Biochemist: The target is TonB, an energy transducer from Sphingobacterium, possibly just one domain of it. The binder is a nanobody.

Target: MINNLQLPTSKQIGKKEALGKYTFTVELDGSLSDIKVKDSIGYDIDAQIVKTLQFVKNWSVAEVNGVPTRIAYSLPIRIRFPEK

Starting nanobody: QVQLVESGGGLAKPGGSLRLSCVATGTILSIWNVGWYRQAPGKDRELVAEILSDGRTNYADSVKGRFTISRDDAKNAVYLQMSDLKSEDTAVYYCNILLLLPGGVRAELEGYWGQGTRVTVSS

Folding the sequences together gives this model.
């Protein structure tokens, strides 16, 4: 199924923007895994953000005592609703 | 940890030019869509130029024909060449990574805004 994202206008919902939060693990190869929605934006946006994050590569890999280590992150992402 | 550092701002006369730089650590900018934003005192931050990972560029009408965004993969940098500067271009300029969602929706990585670089255009 191909998802077409349609957002409500800022007038329809009474706000200009929304902030979502998404968690994931940075793998040792710099890819992201276990991508989850922590705070949903709604409007079918969350699925598209998760899909976009699935293609992220070369994320900075954490080190603990000089050893590359898998670590979980929480990433806030902001969108702006169209005026029309 | 991703960090974006803006530089190249300063004082310019009307009609002058400046080149802003956005340098990243912790990621490779060429895999991302990158935008230049500006925020004038008392105004919302606005997107003025963007360069997509595939190389396409887009500009706000207010800067079209005067600003050029470009990328240098070897330096892991994105630039904003500003020409024919006007007083209304006075603002703090920021770069950020943006996600392009279906329907033309732009999403921004909220935690990665840098300190920005100040541009002042005055006679």
């Amino acid at each position: 199924m191909i998802n077409n994202l349609q957002l409500p206008t800022s007038k329809q919902i009474g706000k200009k923007e929304a902030l979502g939060k998404y968690t994931f693990t940075v793998e040792l190869d710099g890819s992201l895994s276990d991508i989850k929605v922590k705070d949903s934006i709604g409007y079918d946006i969350d699925a598209q953000i998760v899909k976009t994050l699935q293609f992220v590569k070369n994320w900075s890999v954490a080190e603990v005592n000089g050893v590359p280590t898998r670590i979980a992150y929480s990433l806030p992402i902001r969108i702006r609703f169209p005026e029309k | 940890q991703v960090q974006l550092v803006e530089s190249g701002g300063g004082l310019a006369k009307p009609g002058g030019s400046l080149r802003l730089s956005c340098v990243a650590t912790g990621t490779i900018l060429s895999i991302w869509n990158v935008g230049w934003y500006r925020q004038a005192p008392g105004k919302d931050r606005e997107l003025v130029a963007e360069i997509l990972s595939d190389g396409r560029t887009n500009y706000a009408d207010s800067v079209k024909g005067r600003f050029t965004i470009s990328r240098d993969d070897a330096k892991n940098a994105v630039y904003l060449q500003m020409s024919d500067l006007k007083s209304e271009d006075t603002a703090v300029y920021y770069c950020n990574i943006l996600l392009l969602l279906p329907g033309g929706v732009r999403a921004e990585l909220e935690g990665y805004w840098g300190q920005g670089t100040r541009v002042t255009v005055s006679s």

Where is the site?

Structural biologist: It spans a helix, strands and neighbouring loops of TonB, met mainly by the nanobody's CDR1 and CDR3. The structures and binding effects here are all computed, not measured. Numbering is sequential along each chain, not an antibody scheme. Every swap is in the nanobody and is compared with the template, the best design so far.

Biochemist: A107 in CDR3 grazes TonB's I77, R78 and I79. Explain what A107Y does to binding.

Structural biologist: It is predicted to impair binding. No reliable pose emerges; the ring may be too bulky to lie against that strand.

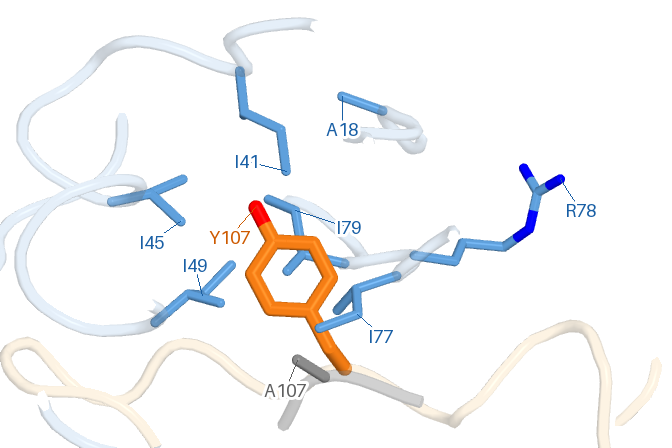
A107Y overlaid on the template's pose near I77, R78 and I79, with the old side chain gray, the new one orange and target residues blue. Dashes in these pictures mark polar contacts in a single prediction; a bond that most other predictions lack is treated as absent in the text.

Biochemist: At that same light contact, does A107L hurt?

Structural biologist: Yes, predicted binding falls. The pose is again uncertain, suggesting that even leucine needs too much room.

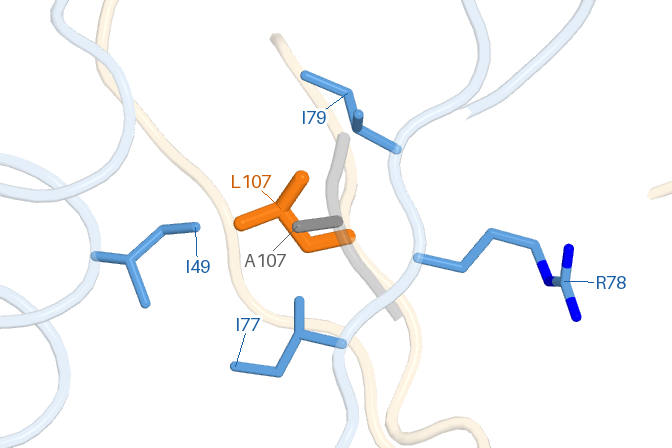
A107L beside target I49, I77, R78 and I79.

Biochemist: W32 in CDR1 rests on TonB's V56 and W59. Would W32Q, with A107D at the strand, hurt the grip?

Structural biologist: Yes, it is expected to weaken. The complex cannot be placed confidently, and either swap could be responsible.

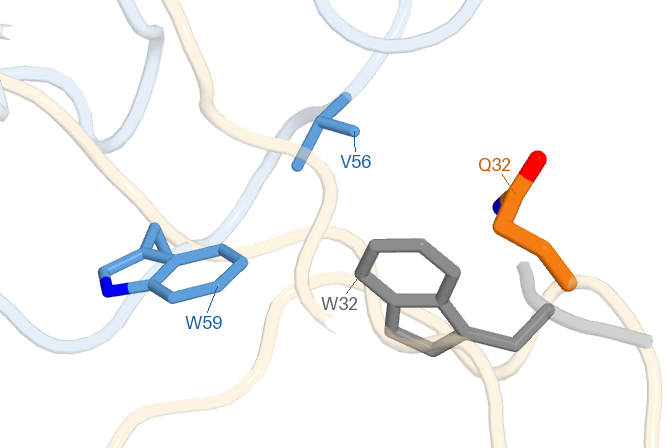
W32Q overlaid on the template's pose by target V56 and W59.

Biochemist: E108 in CDR3 pairs its backbone with TonB's R78 and forms a salt bridge with R80. Quick question: does E108M bind better?

Structural biologist: No, modelled binding stays about the same, so the template stands. Methionine keeps the backbone hydrogen bond and lies against R78. The salt bridge seems dispensable, perhaps offset by that packing.

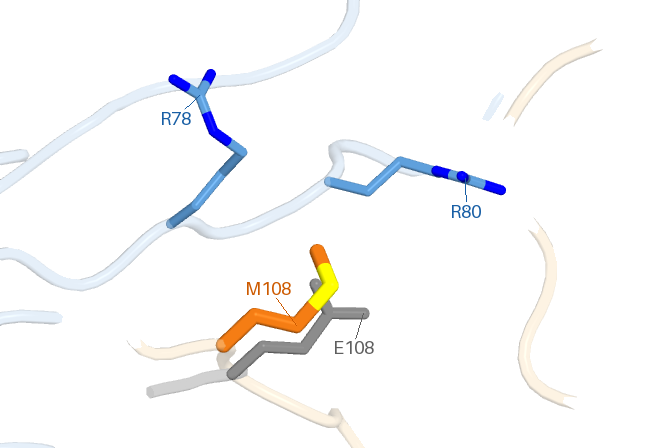
E108M with target R78 and R80.

Biochemist: Back to W32, on TonB's V56 and W59, and A107, by its strand. If W32F and A107L were the only differences, would binding remain the same?

Structural biologist: No, it is predicted to decrease, with no dependable pose. A107L already does that alone, so we learn little about phenylalanine.

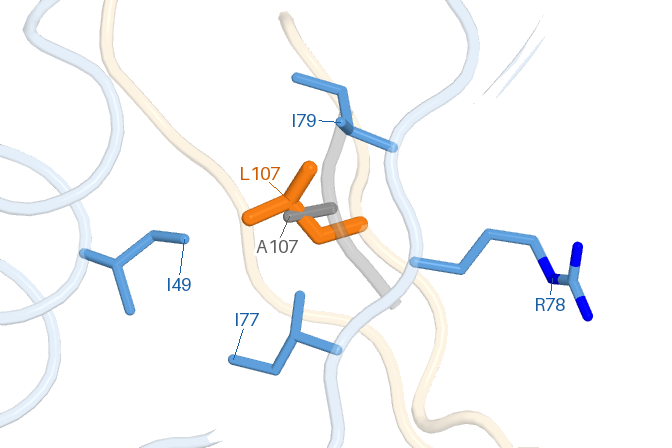
A107L from this pair, near target I49, I77, R78 and I79.

Biochemist: T27 in CDR1 brushes TonB's N58. E110 in CDR3 touches L19, P76 and R78, with a backbone bond to P76 and a salt bridge to R78. Explain what T27R with E110K does.

Structural biologist: The pair impairs computed binding and leaves the pose unresolved. Lysine facing R78 could be repelled, though T27R may contribute.

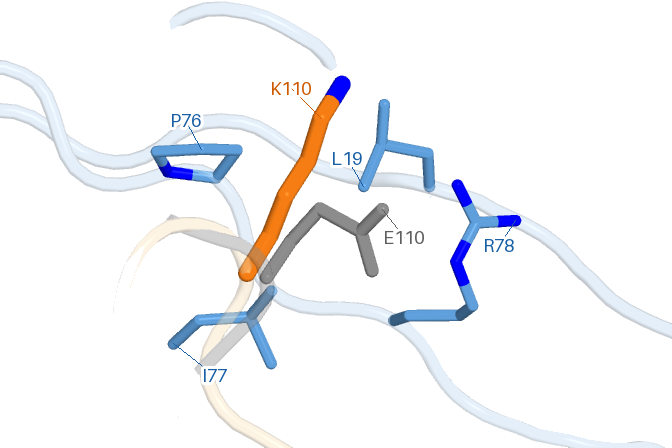
E110K overlaid on the template's pose by target L19, P76, I77 and R78.

Biochemist: In CDR1, I28 makes no lasting contact and I31 leans on TonB's N58. Do I28L and I31L together hurt?

Structural biologist: No, predicted binding is essentially unchanged, and neither is kept. L28 stays free, L31 only skims TonB's K57, and the nanobody's V105 leaves target L5. Those lost contacts apparently contribute little.

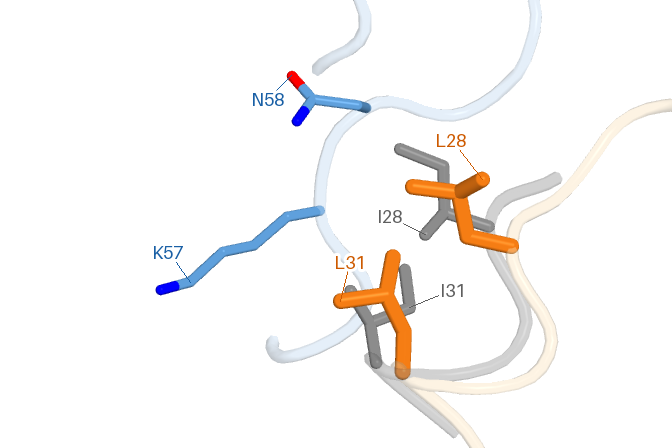
I28L and I31L with target K57 and N58.

Biochemist: L99 in CDR3 sits on T52 of TonB's helix, and E110 bridges to its R78. Would L99I with E110L hurt the grip?

Structural biologist: No, it should hold steady in the model, so the template stays. I99 still meets T52. L110 loses the salt bridge but keeps the backbone bond and covers TonB's P76, I77 and R78. The nanobody's L109 leaves I77, while its Q1 and V2 reach target Y73 and W59, so gains may balance losses.

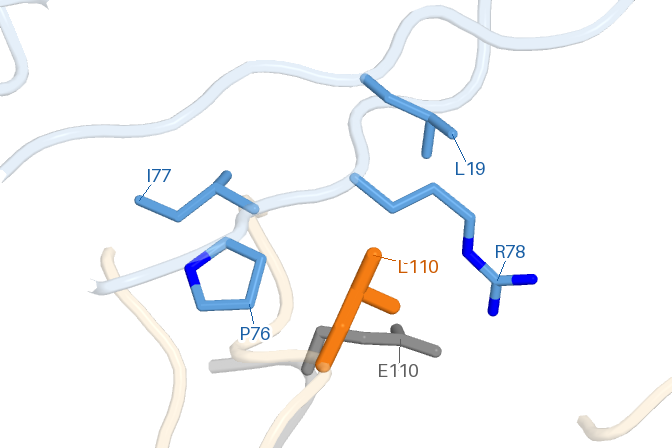
E110L against target L19, P76, I77 and R78.

Biochemist: E108 and E110 bridge to TonB's R80 and R78 respectively. Does E108V with E110D bind better?

Structural biologist: Yes, predicted binding goes up, and this becomes the template. V108 trades its salt bridge for packing on R78, D110 retains glutamate's contacts, and both backbone bonds survive, though the nanobody's L101 leaves target L5. Valine suits an extended strand, which may help, but neither swap is isolated.

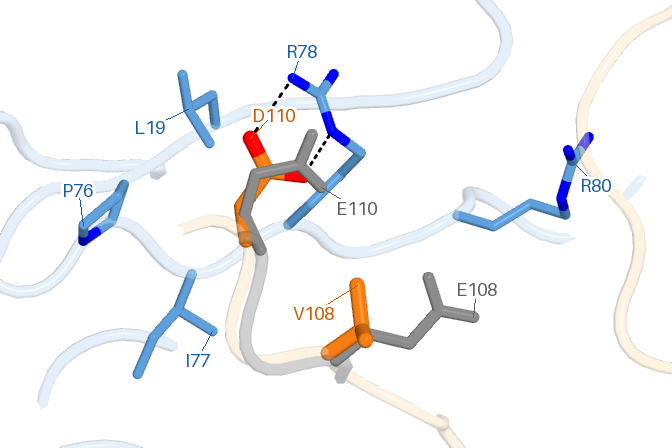
E108V and E110D with target L19, P76, R78 and R80.

Biochemist: G26 in CDR1 bonds through its backbone to TonB's S60, and L109 in CDR3 touches its L75. With only G26H and L109M changed, would binding remain the same?

Structural biologist: No, it is expected to increase, and both carry forward. H26 preserves the bond, while M109 reaches I77 as well as L75. Flexible methionine may fit this hydrophobic patch better, although histidine could share the credit.

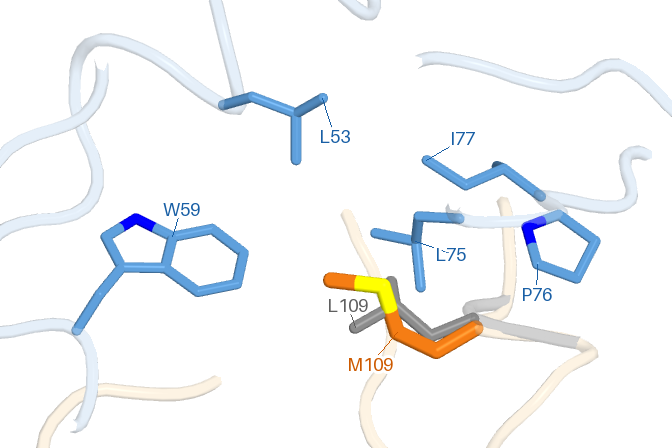
L109M among target L53, W59, L75, P76 and I77.

Biochemist: W32 still rests on TonB's V56 and W59. Explain what W32R does.

Structural biologist: It enhances predicted binding and joins the template. Arginine hydrogen-bonds to the backbone of TonB's K57 and N58, whose carbonyls probably suit its donor groups. That seems to outweigh losing the ring's packing, the backbone bonds from the nanobody's H26 and T27 to target S60, and L99's contact with target I77.

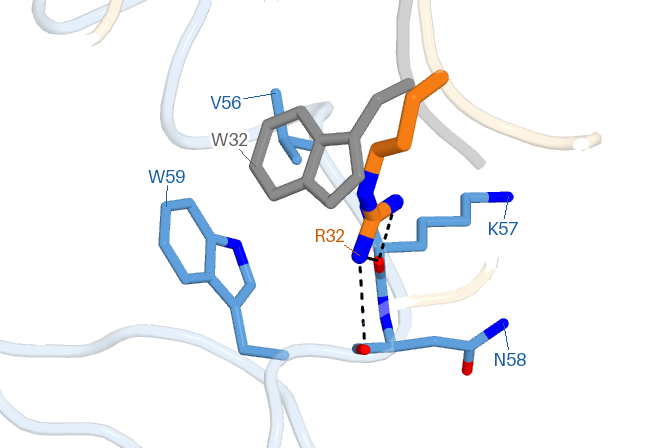
W32R beside target V56, K57, N58 and W59.

Biochemist: In CDR3, P102 touches TonB's L5 and Q48, and Y112 its L75. Do P102D and Y112R together hurt?

Structural biologist: Yes, predicted binding drops sharply, and no trustworthy pose remains. Both put charge against hydrophobic surface, and losing proline may loosen the loop, but their effects cannot be separated.

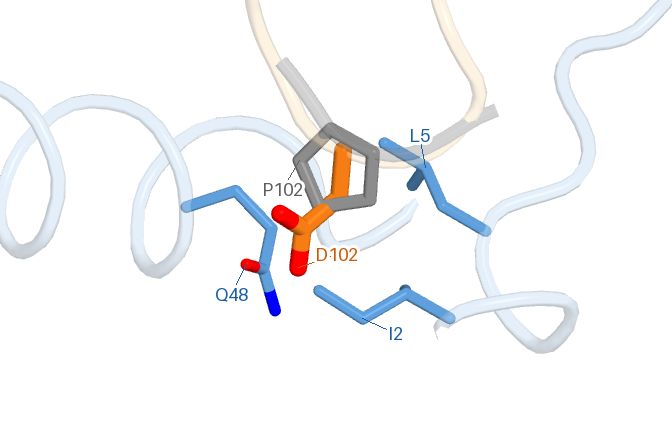
P102D overlaid on the template's pose near target I2, L5 and Q48.

Biochemist: I31 leans on TonB's N58. Would I31Q hurt the grip?

Structural biologist: No, it is predicted to improve it, so we keep it. Glutamine holds that contact and adds a hydrogen bond to N58, while the nanobody's R32 settles onto target V56. An amide plausibly suits this polar partner better than isoleucine or leucine.

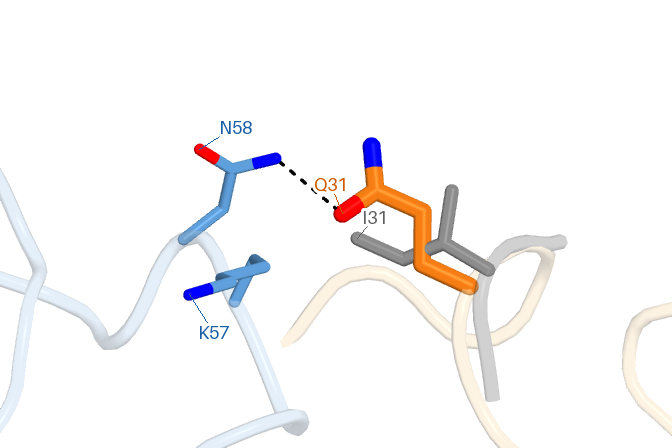
I31Q with target K57 and N58.

Biochemist: A107 skims TonB's strand, and M109 covers its L75 and I77. Does A107S with M109S bind better?

Structural biologist: No, it is computed to bind far worse, without a credible pose. Serine at 109 would leave the hydrophobic patch uncovered, though A107S may also cost something.

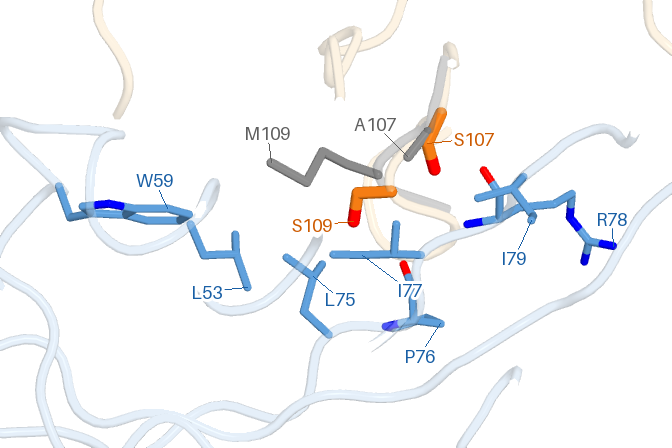
A107S and M109S overlaid on the template's pose near target L75, I77, R78 and I79.

Biochemist: Y112 lies on TonB's L75. If Y112H were the only difference, would binding remain the same?

Structural biologist: No, the prediction is a decrease. Histidine still touches L75, but the nanobody's M109 shifts from target I77 to W59, and G111 loses its backbone bond to target P76. The larger ring may brace the strand pairing.

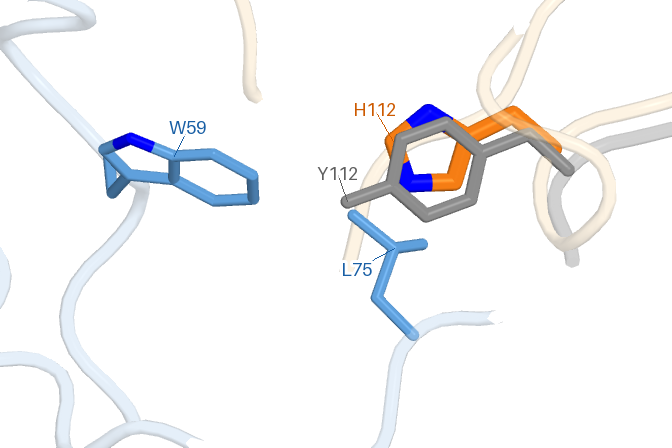
Y112H with target W59 and L75.

Biochemist: L101 in CDR3 nestles against I45, I49 and T52 on TonB's helix. Explain what L101K does.

Structural biologist: It severely impairs modelled binding. The nanobody adopts a different pose, with lysine against TonB's V56 and W59 and bonded to the K57 and N58 backbone. The greasy helix face probably cannot accommodate a charge.

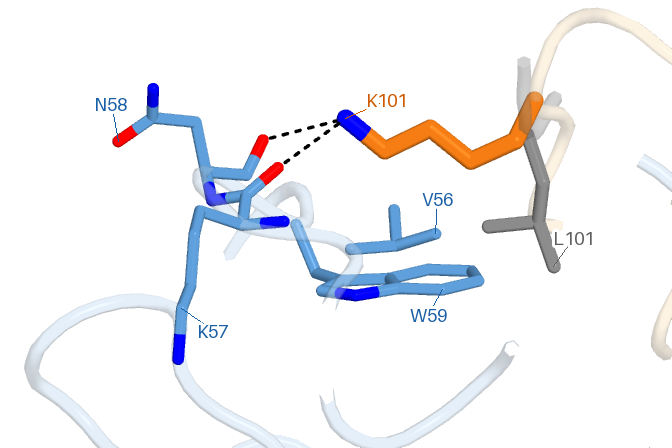
L101K near target V56, K57, N58 and W59, with the old binder overlaid on the new pose.

Biochemist: A107 only brushes TonB's I77, R78 and I79. Does A107G hurt?

Structural biologist: Yes, predicted binding suffers badly. Glycine loses touch with I77, the nanobody's L99 moves from target L53 to I77, and G111's bond to target P76 disappears. Since larger residues also fare poorly, alanine may fill a tight space while keeping the backbone steadier than glycine does.

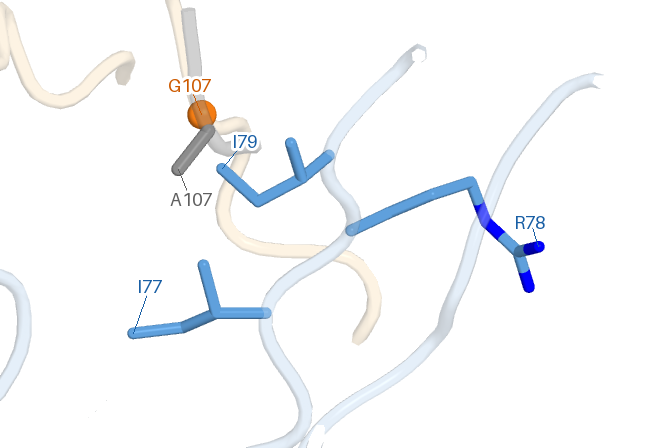
A107G beside target I77, R78 and I79.

Biochemist: R32 touches TonB's V56 and bonds to its K57 and N58 backbone, while P102 meets its Q48. Would R32K with P102A hurt the grip?

Structural biologist: Yes, it is expected to weaken greatly. Lysine loses those bonds and merely grazes the loop, while A102 moves to TonB's I2 and L5. The nanobody's H26 and V108 also lose packing on target S60 and R78. Arginine's forked tip or proline's rigidity, or both, may matter.

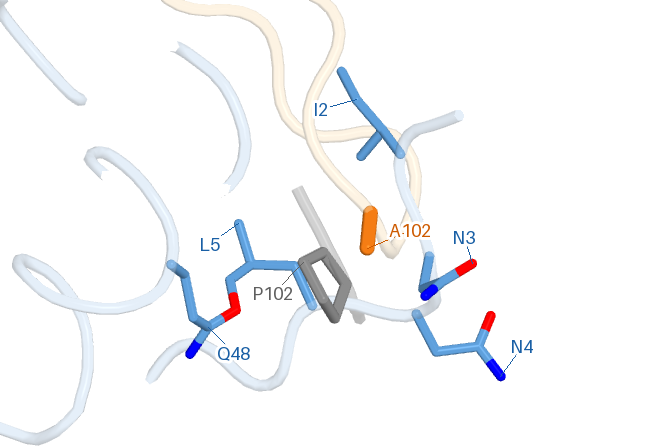
P102A near target I2, L5 and Q48.

Biochemist: Which design is best overall?

Structural biologist: The one carrying G26H, I31Q, W32R, E108V, L109M and E110D. It is predicted to bind far better than the start, with a confidently modelled interface.

Final nanobody: QVQLVESGGGLAKPGGSLRLSCVATHTILSQRNVGWYRQAPGKDRELVAEILSDGRTNYADSVKGRFTISRDDAKNAVYLQMSDLKSEDTAVYYCNILLLLPGGVRAVMDGYWGQGTRVTVSS

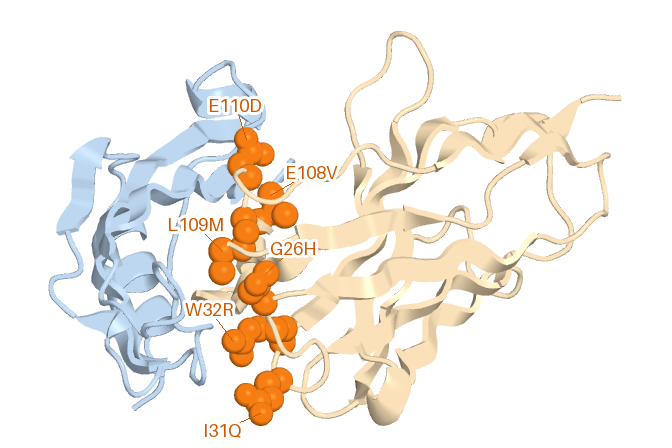
The final complex, with the target pale blue, the binder pale orange and changed side chains as orange spheres.

Biochemist: So what does this target want from a binder?

Structural biologist: The predictions favor a CDR3 that pairs with TonB's P76 and R78 through the backbone at 108, 110 and 111. Around that they favor alanine at 107, tyrosine at 112 on target L75, and leucine at 101 on the helix, supported by L99, P102 and V105. V108, M109 and D110 suit the strand, though each arrives in a pair of swaps.

In CDR1, they favor hydrogen-bonding side chains, Q31 and R32, against TonB's K57 and N58 loop. Framework D44 keeps its salt bridge to target K16, but its importance is untested.

They argue against enlarging or removing the side chain at 107, charge at 101, and histidine at 112. On evidence from paired swaps only, they also discourage lysine at 32 or 110, serine at 109, and replacing P102.